# Reading a minibinder's interface with elongation factor P

We began with a 63-residue helical minibinder that laid its second and third helices across strands and loops of bacterial elongation factor P. Every structure and every shift in binding here was predicted by computation, and none was checked by measurement.

The target: MIKTDQFRKRLKIEIDGEPYVMVDVDFVRPGKGQGFVRTKLKNLMSGSTVERTFKSNETAKPASVSDNDMQFLYDDGTEFTFMNMQTYDQVAITRETLGDAVNYLYENMIVSVSFFNEMPIGVEVPNFVELEITECEPGIKGNSATNTMKPAIVSSGYRLNVPLFVDQNEWIRIDTRTGDYVERCKRPEGR

The starting binder: SLEEIRRQLEALYREARERGDEKLVRFLEYIFGLFDEGEIDEAEAEGYRRAAEEYRRRMLARQ

A model of the two together, with the target as the first chain:
């Protein structure tokens, strides 16, 4: 059990059988009377944020959240199957649980999957991924090509904006934290 | 043994090609690449064999 004086950003606790992470913690000490801690909690399963106030000396149950390296094997468009690289057990992860990570997946990619009580609750991809452009307007040259963007689709089906000079079938690096184009790149080895 | 697992995967591969299951074919080709590199152990190979068999089962059940 965790006491309120240990509360901090990123602390994970369990309330009513659901995992939360503290996104904000505010310690309040009135001139007289009992102190308390105001928290903003993000539910790790639903993504919803709620505010919760704890009295000094209240306790919170720590949430048991683990991360495992897993390899993306295949999907049917709705469920995505991953294999644990330590145990070789398989788990199916829904598109809802994947969230934005679905935009960056490619065959045999290794990702980090977060579990709460053996239930997958989230997927983290590398900060940068390289993907091939499958659809975009032909690249153009000239002074306007440096600051003007056009829509493109990459091999995962993700749509993003790229500079006008980028061509179809080129490989690009994407920042997965923002979803933004970073640069053109060479085709990765084994891809 | 790795040799027995390899043979089982090869049988799956032949069937997948005959049925035109392109995703399973690509997955099995990836696995054969791991065998060719010589860095796959028996536990890992069995994990991949079970994954390929489960995929096959799901695809057949959809027909």

From binder helix 2, Lys23, Arg26 and Phe27 reached target Asp75, Glu107 and Leu73, respectively, while Tyr30 met target Gln71 and Asn108. From helix 3, Glu44 lay against target Tyr88, Tyr48 against Gln71 and Met83, and Tyr55 against Tyr74, while Arg62 paired with target Asp76. Each mutant was made from the best design so far, the incumbent, and judged against it.

## The strands around target Gln71 and Tyr74

The first mutant combined p.Gly47Ala and p.Tyr55Arg. Binder Gly47 had grazed target Met83 and Tyr88, and Tyr55 had rested on target Tyr74. In this variant, predicted recognition of the target was poorer. Yet Ala47 packed against Tyr88, and Arg55 kept the Tyr74 contact while hydrogen-bonding to the backbone of target Leu73. Those contacts did not explain the loss.

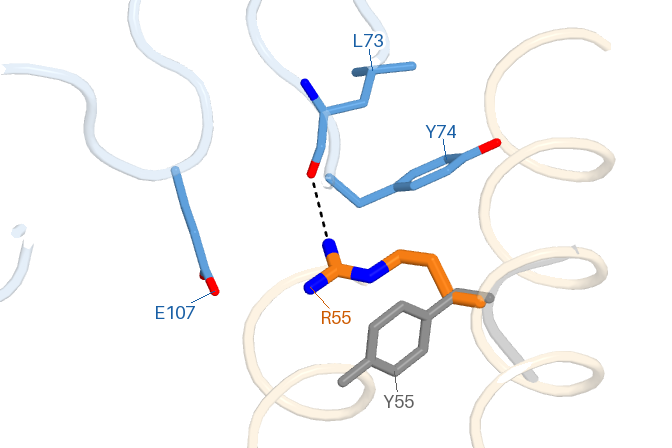
Here is p.Tyr55Arg, the old binder laid onto the new pose, with the old side chain gray, the new one orange, and target Leu73, Tyr74 and Glu107 blue. The close-ups each come from a single predicted structure, whose polar contacts are dashed; the discussion ignores those that don't recur across predictions.

Next came p.Tyr30Leu with p.Glu54Val. Binder Tyr30 had hydrogen-bonded to target Gln71 and packed against it and Asn108; Glu54 had brushed target Tyr74 and Gln90. This mutant behaved in prediction as a severely compromised binder. It could not be placed reliably. Losing the ring was a plausible cause, though the valine may have contributed.

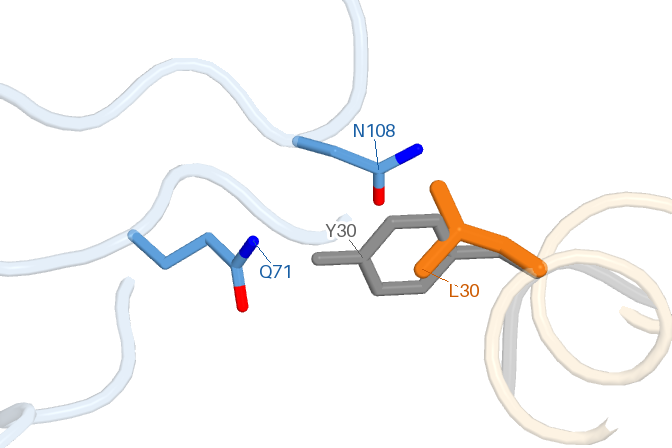
This overlay on the earlier pose shows p.Tyr30Leu beside target Gln71 and Asn108.

Then p.Tyr30Phe removed only the hydroxyl, the group that had bonded to target Gln71. The computed verdict was a probably neutral change, and the incumbent stayed. Phe30 still lay against target Gln71 and Asn108, suggesting that the ring mattered more than the hydrogen bond.

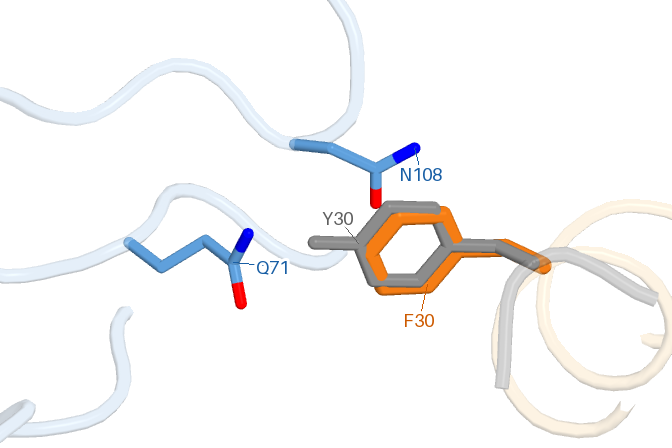
Here p.Tyr30Phe appears with target Gln71 and Asn108.

The change p.Ala51Glu replaced a small residue in light contact with target Leu73, Tyr74 and Gln90. With it applied, binding was expected to be sharply reduced. No dependable pose emerged. Presumably a long, charged side chain found too little room, or too little water, where a methyl group had fitted.

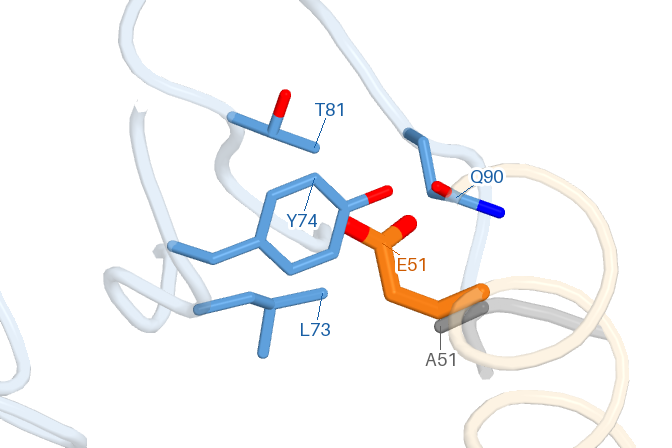
Laid onto the earlier pose, p.Ala51Glu sits among target Leu73, Tyr74, Thr81 and Gln90.

## The patch at target Tyr88

Binder Glu44 had leaned on the ring of target Tyr88. Once p.Glu44Met was made, the modelled interaction was strengthened, and this mutant became the incumbent. Met44 leaned on the same ring. A flexible, uncharged side chain probably covered that aromatic surface without the cost of stripping water from a carboxylate.

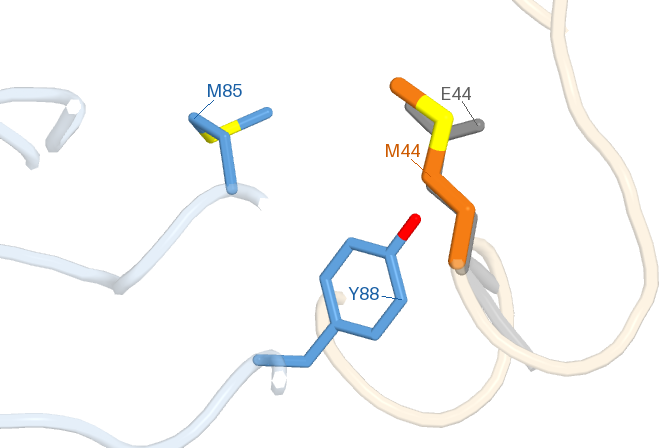
This view shows p.Glu44Met with target Met85 and Tyr88.

The following mutant paired p.Tyr30Phe, facing target Gln71 and Asn108, with p.Met44Gly, facing target Tyr88. Here predicted recognition was essentially intact, and the incumbent was kept. Phe30 retained its packing, Gly44 hardly reached Tyr88, and binder Arg58 lost a hydrogen bond to target Thr81. So methionine's advantage may have owed more to removing glutamate than to adding bulk.

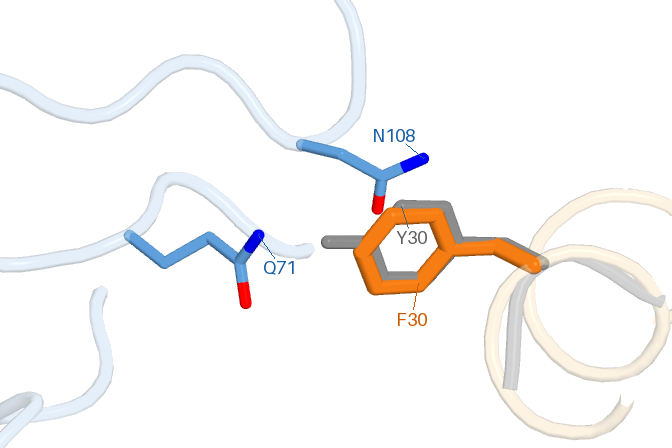
Target Gln71 and Asn108 are drawn around p.Tyr30Phe.

With p.Gly47Asp, a carboxylate went where glycine had skimmed target Met83 and Tyr88. The variant was modelled as a greatly weakened binder. It took a different pose, with Asp47 against target Ser144 and Thr148, hydrogen-bonding to Thr148 and the Ala145 backbone. The original, largely nonpolar spot probably could not accommodate the charge.

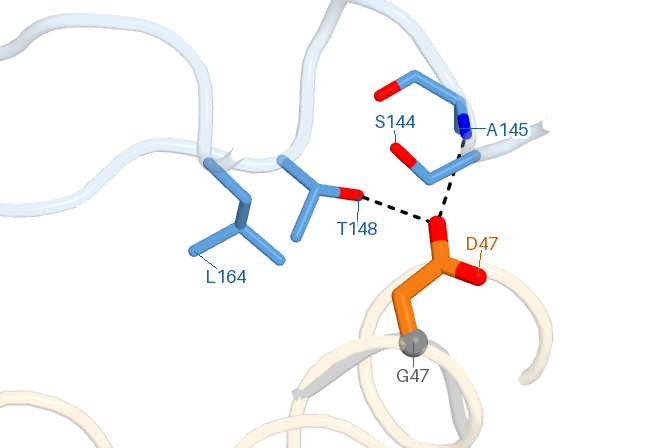
With the old binder laid onto the new pose, p.Gly47Asp appears by target Ser144, Ala145, Thr148 and Leu164.

Then came p.Ala43Phe and p.Arg50Leu. Binder Ala43 had packed against target Tyr88, and Arg50 had lightly touched target Tyr88 and Gln90. The prediction marked this as probably a worse binder. Phe43 still met Tyr88, while Leu50 only grazed Gln90. The larger ring found no new partner, but the blame could not be assigned to either change.

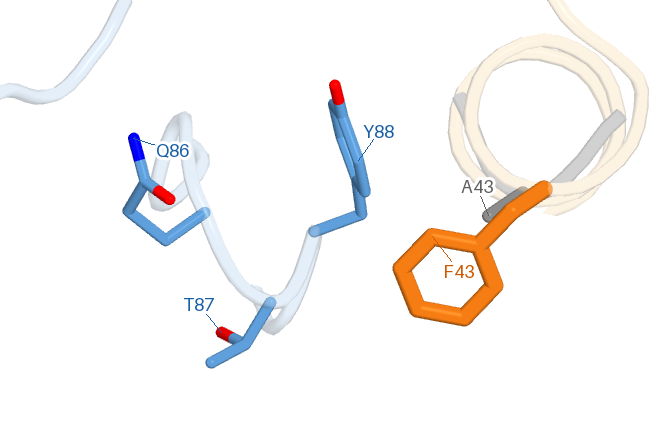
Here is p.Ala43Phe alongside target Gln86, Thr87 and Tyr88.

## Across the face of helices 2 and 3

The pair p.Phe27Gln and p.Tyr48Ala replaced two binder aromatics. Phe27 had covered target Leu73; Tyr48 had packed against target Gln71 and Met83 and hydrogen-bonded to Gln71. With both applied, predicted binding fell steeply. The complex had no convincing arrangement, plausibly because so much nonpolar packing disappeared at once.

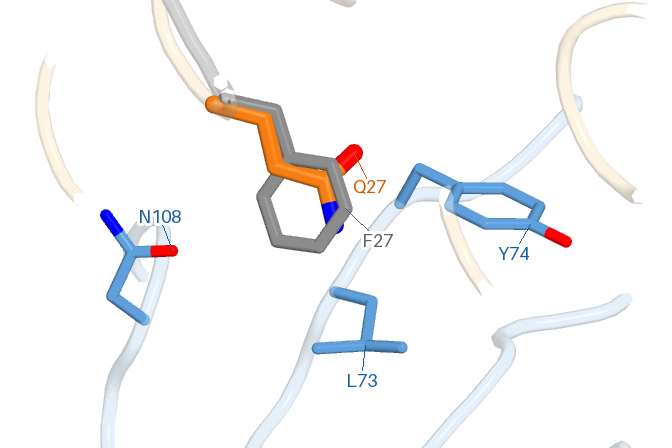
On the earlier pose, p.Phe27Gln is overlaid near target Leu73, Tyr74 and Asn108.

Binder Arg58 had donated a hydrogen bond to target Thr81. Once p.Arg58Tyr was made, the computed interaction was badly undermined. The binder shifted pose, with Tyr58 bonding to target Asp69 and packing against it and Ile110. The Thr81 bond had vanished before without penalty, so the rigid ring or the missing charge seemed likelier causes.

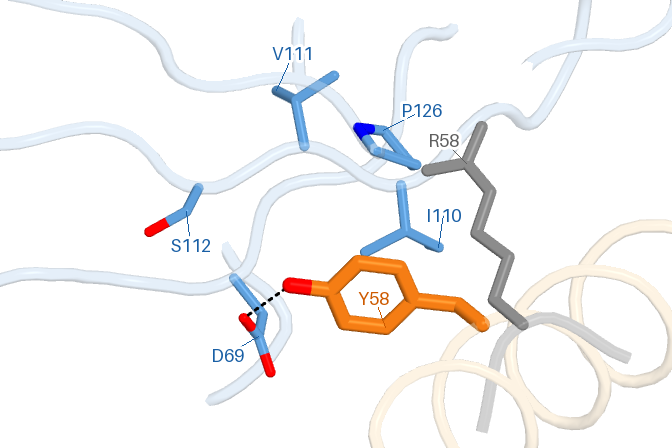
The old binder is laid onto the new pose to show p.Arg58Tyr with target Asp69, Ile110, Val111, Ser112 and Pro126.

Back at binder position 44, p.Met44Lys put a positive charge where methionine had met target Tyr88. In this mutant, predicted recognition was far poorer. No trustworthy pose was found. Since methionine had also outdone glutamate, the site appeared to disfavor charge of either sign.

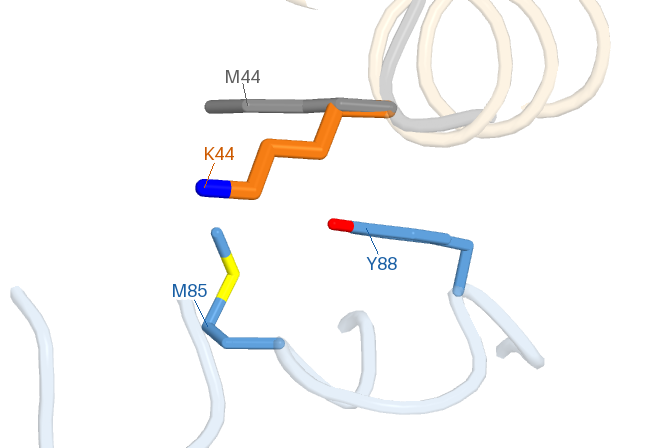
This overlay places p.Met44Lys on the earlier pose, beside target Met85 and Tyr88.

On helix 2, p.Arg26Tyr replaced the arginine that had formed a salt bridge with target Glu107. The variant behaved as a weaker binder in the prediction. Tyr26 packed against Glu107 but could not pair with its charge, and a bulky ring may have been an awkward neighbor for that carboxylate.

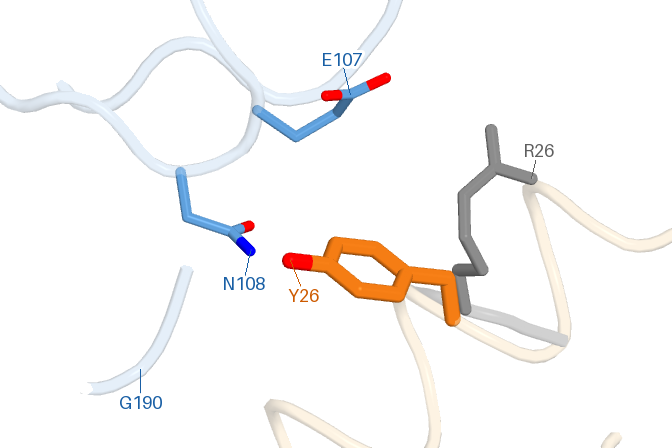
Here p.Arg26Tyr is shown with target Glu107, Asn108 and Gly190.

Next, p.Met44Val exchanged the methionine on target Tyr88 for a shorter, branched hydrophobe. The computed verdict was probably a much worse binder. Val44 scarcely reached Tyr88, but neither had the tolerated glycine, so lost contact was not explanation enough. Branching close to the helix backbone may have fitted poorly.

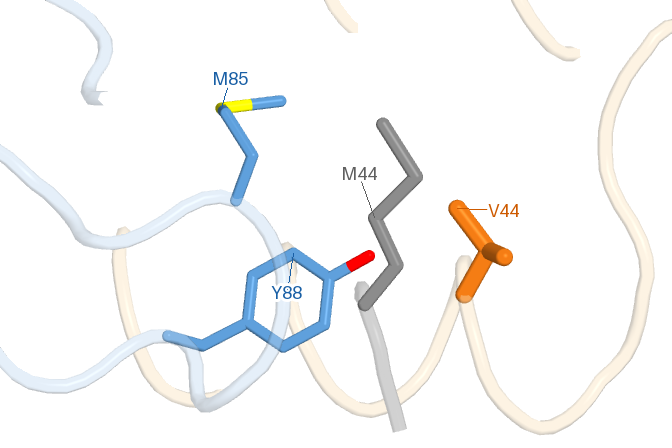
Target Met85 and Tyr88 are drawn next to p.Met44Val.

Another mutant joined p.Lys23Glu to p.Phe27Tyr. In the incumbent, Lys23 had just brushed target Asp75, and Phe27 had rested on target Leu73. With these applied, binding was expected to be greatly reduced. Glu23 held no lasting contact, Tyr27 met target Leu73 and Asn108, and binder Arg58 traded target Thr81 for Tyr74. Repulsion from Asp75 or a poorly accommodated hydroxyl could have been responsible.

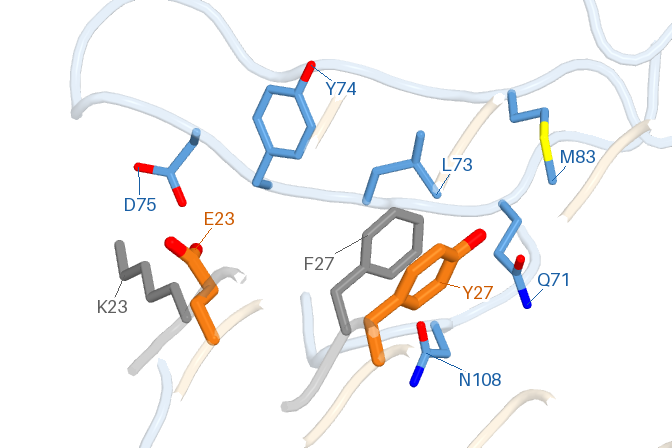
Both p.Phe27Tyr and p.Lys23Glu appear with target Gln71, Leu73, Tyr74, Asp75, Met83 and Asn108.

## Around target Glu107, Asn108 and Asp75

Binder Arg26 had paired with target Glu107, and Glu54 had skimmed target Tyr74 and Gln90. Once p.Arg26Asn and p.Glu54Leu were made, the predicted interaction was roughly preserved, and the incumbent stayed. Asn26 made no persistent contact, and Leu54 grazed Tyr74. The binder's Gly47 backbone gained a hydrogen bond to Gln90, while its Tyr30 stopped packing against target Gln71. The salt bridge was apparently either dispensable or compensated for.

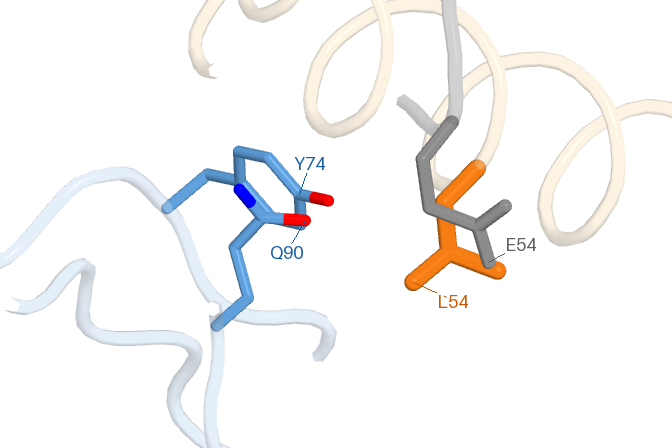
This view shows p.Glu54Leu with target Tyr74 and Gln90.

Then p.Tyr30Gln put an amide in place of the ring lying on target Gln71 and Asn108. In this variant, computed recognition was poorer. Gln30 hydrogen-bonded to Asn108, and binder Arg50 gained a salt bridge with target Asp89, but the ring's packing was gone. Polar contacts seemed an inadequate substitute for a flat aromatic surface.

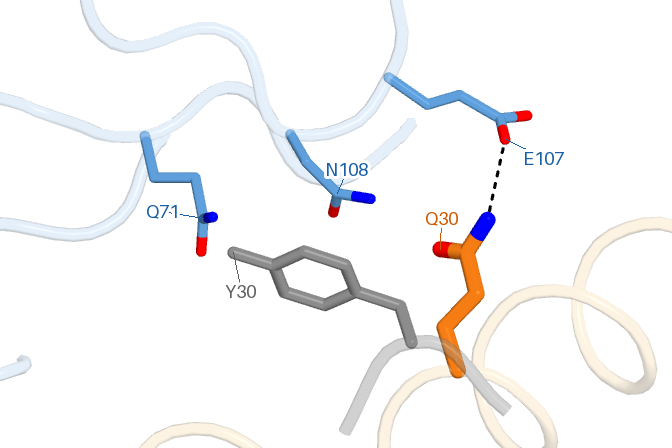
Here p.Tyr30Gln sits near target Gln71, Glu107 and Asn108.

The next mutant combined p.Glu3Ala and p.Tyr55Arg. Binder Glu3, on helix 1, had no regular contact with the target; Tyr55 had rested on target Tyr74. The prediction marked it as probably a better binder, and it became the incumbent. Ala3 remained out of contact, while Arg55 lay on Tyr74 and bonded to the backbone of target Asp75. Binder Arg26 added packing against target Glu107, and Arg58 released target Thr81. Both changes made the binder less negative, which may have suited this acidic region. Neither was tested alone, and Arg55 had earlier been part of a losing pair.

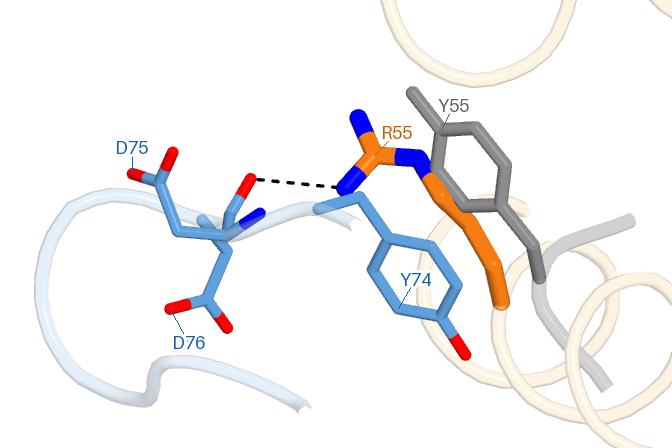
Target Tyr74, Asp75 and Asp76 surround p.Tyr55Arg.

From there came p.Arg50Tyr with p.Arg55Lys. Binder Arg50 had hydrogen-bonded to the backbone of target Tyr88, and Arg55 had engaged target Tyr74 and Asp75. With both applied, modelled binding dropped sharply. No pose could be assigned with confidence. Arginine's broad, hydrogen-donating tip may have mattered at either position or at both.

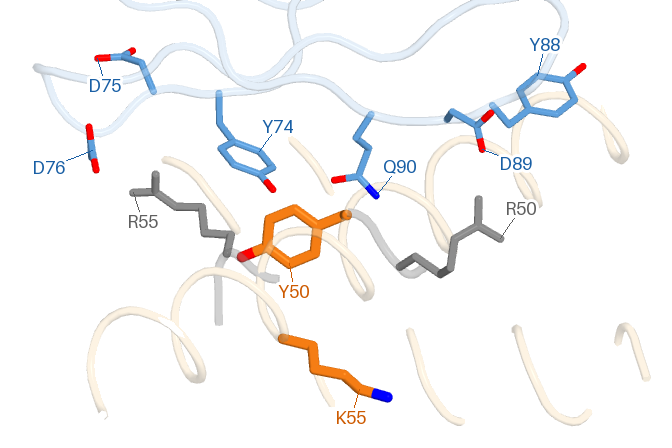
Overlaid on the earlier pose, p.Arg55Lys and p.Arg50Tyr appear with target Tyr74, Asp75, Asp76, Tyr88, Asp89 and Gln90.

## The interface as a whole

The best design carried p.Glu3Ala, p.Glu44Met and p.Tyr55Arg, and was predicted to bind far better than the start, through a confidently modelled interface.

Its sequence: SLAEIRRQLEALYREARERGDEKLVRFLEYIFGLFDEGEIDEAMAEGYRRAAEERRRRMLARQ

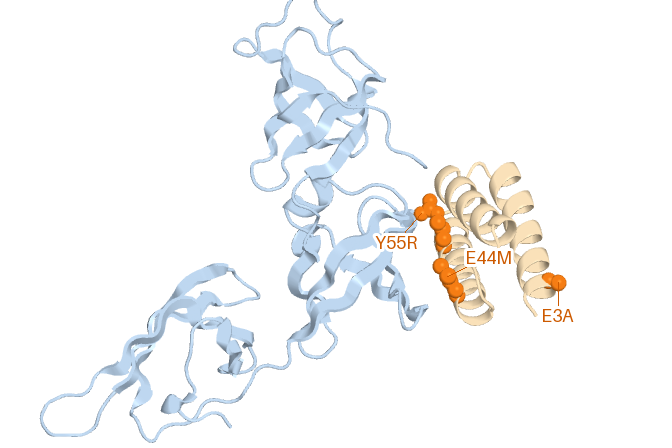
The final complex shows the target in pale blue and the binder in pale orange, with side chains that differ from the start as orange spheres.

So what did this target want? The predictions favored an aromatic center: binder Phe27 over target Leu73 and Tyr74, Tyr48 at target Gln71 and Met83, and tyrosine or phenylalanine at position 30 against target Gln71 and Asn108. The evidence was cleanest at 30, since the other two were never changed alone.

Along helix 3, they favored keeping binder positions 43, 47 and 51 small, with an uncharged, unbranched residue such as methionine at 44, facing target Tyr88. Around that center, the best model placed positive side chains: binder Lys23, Arg26 and Arg58 paired with target Asp75, Glu107 and Glu79, Arg62 lay on target Asp76, and Arg50 and Arg55 bonded to the target's backbone.

The predictions argued against acids at binder positions 47 and 51, a charge or valine at 44, tyrosine at 26 or 58, and giving up the ring at 30.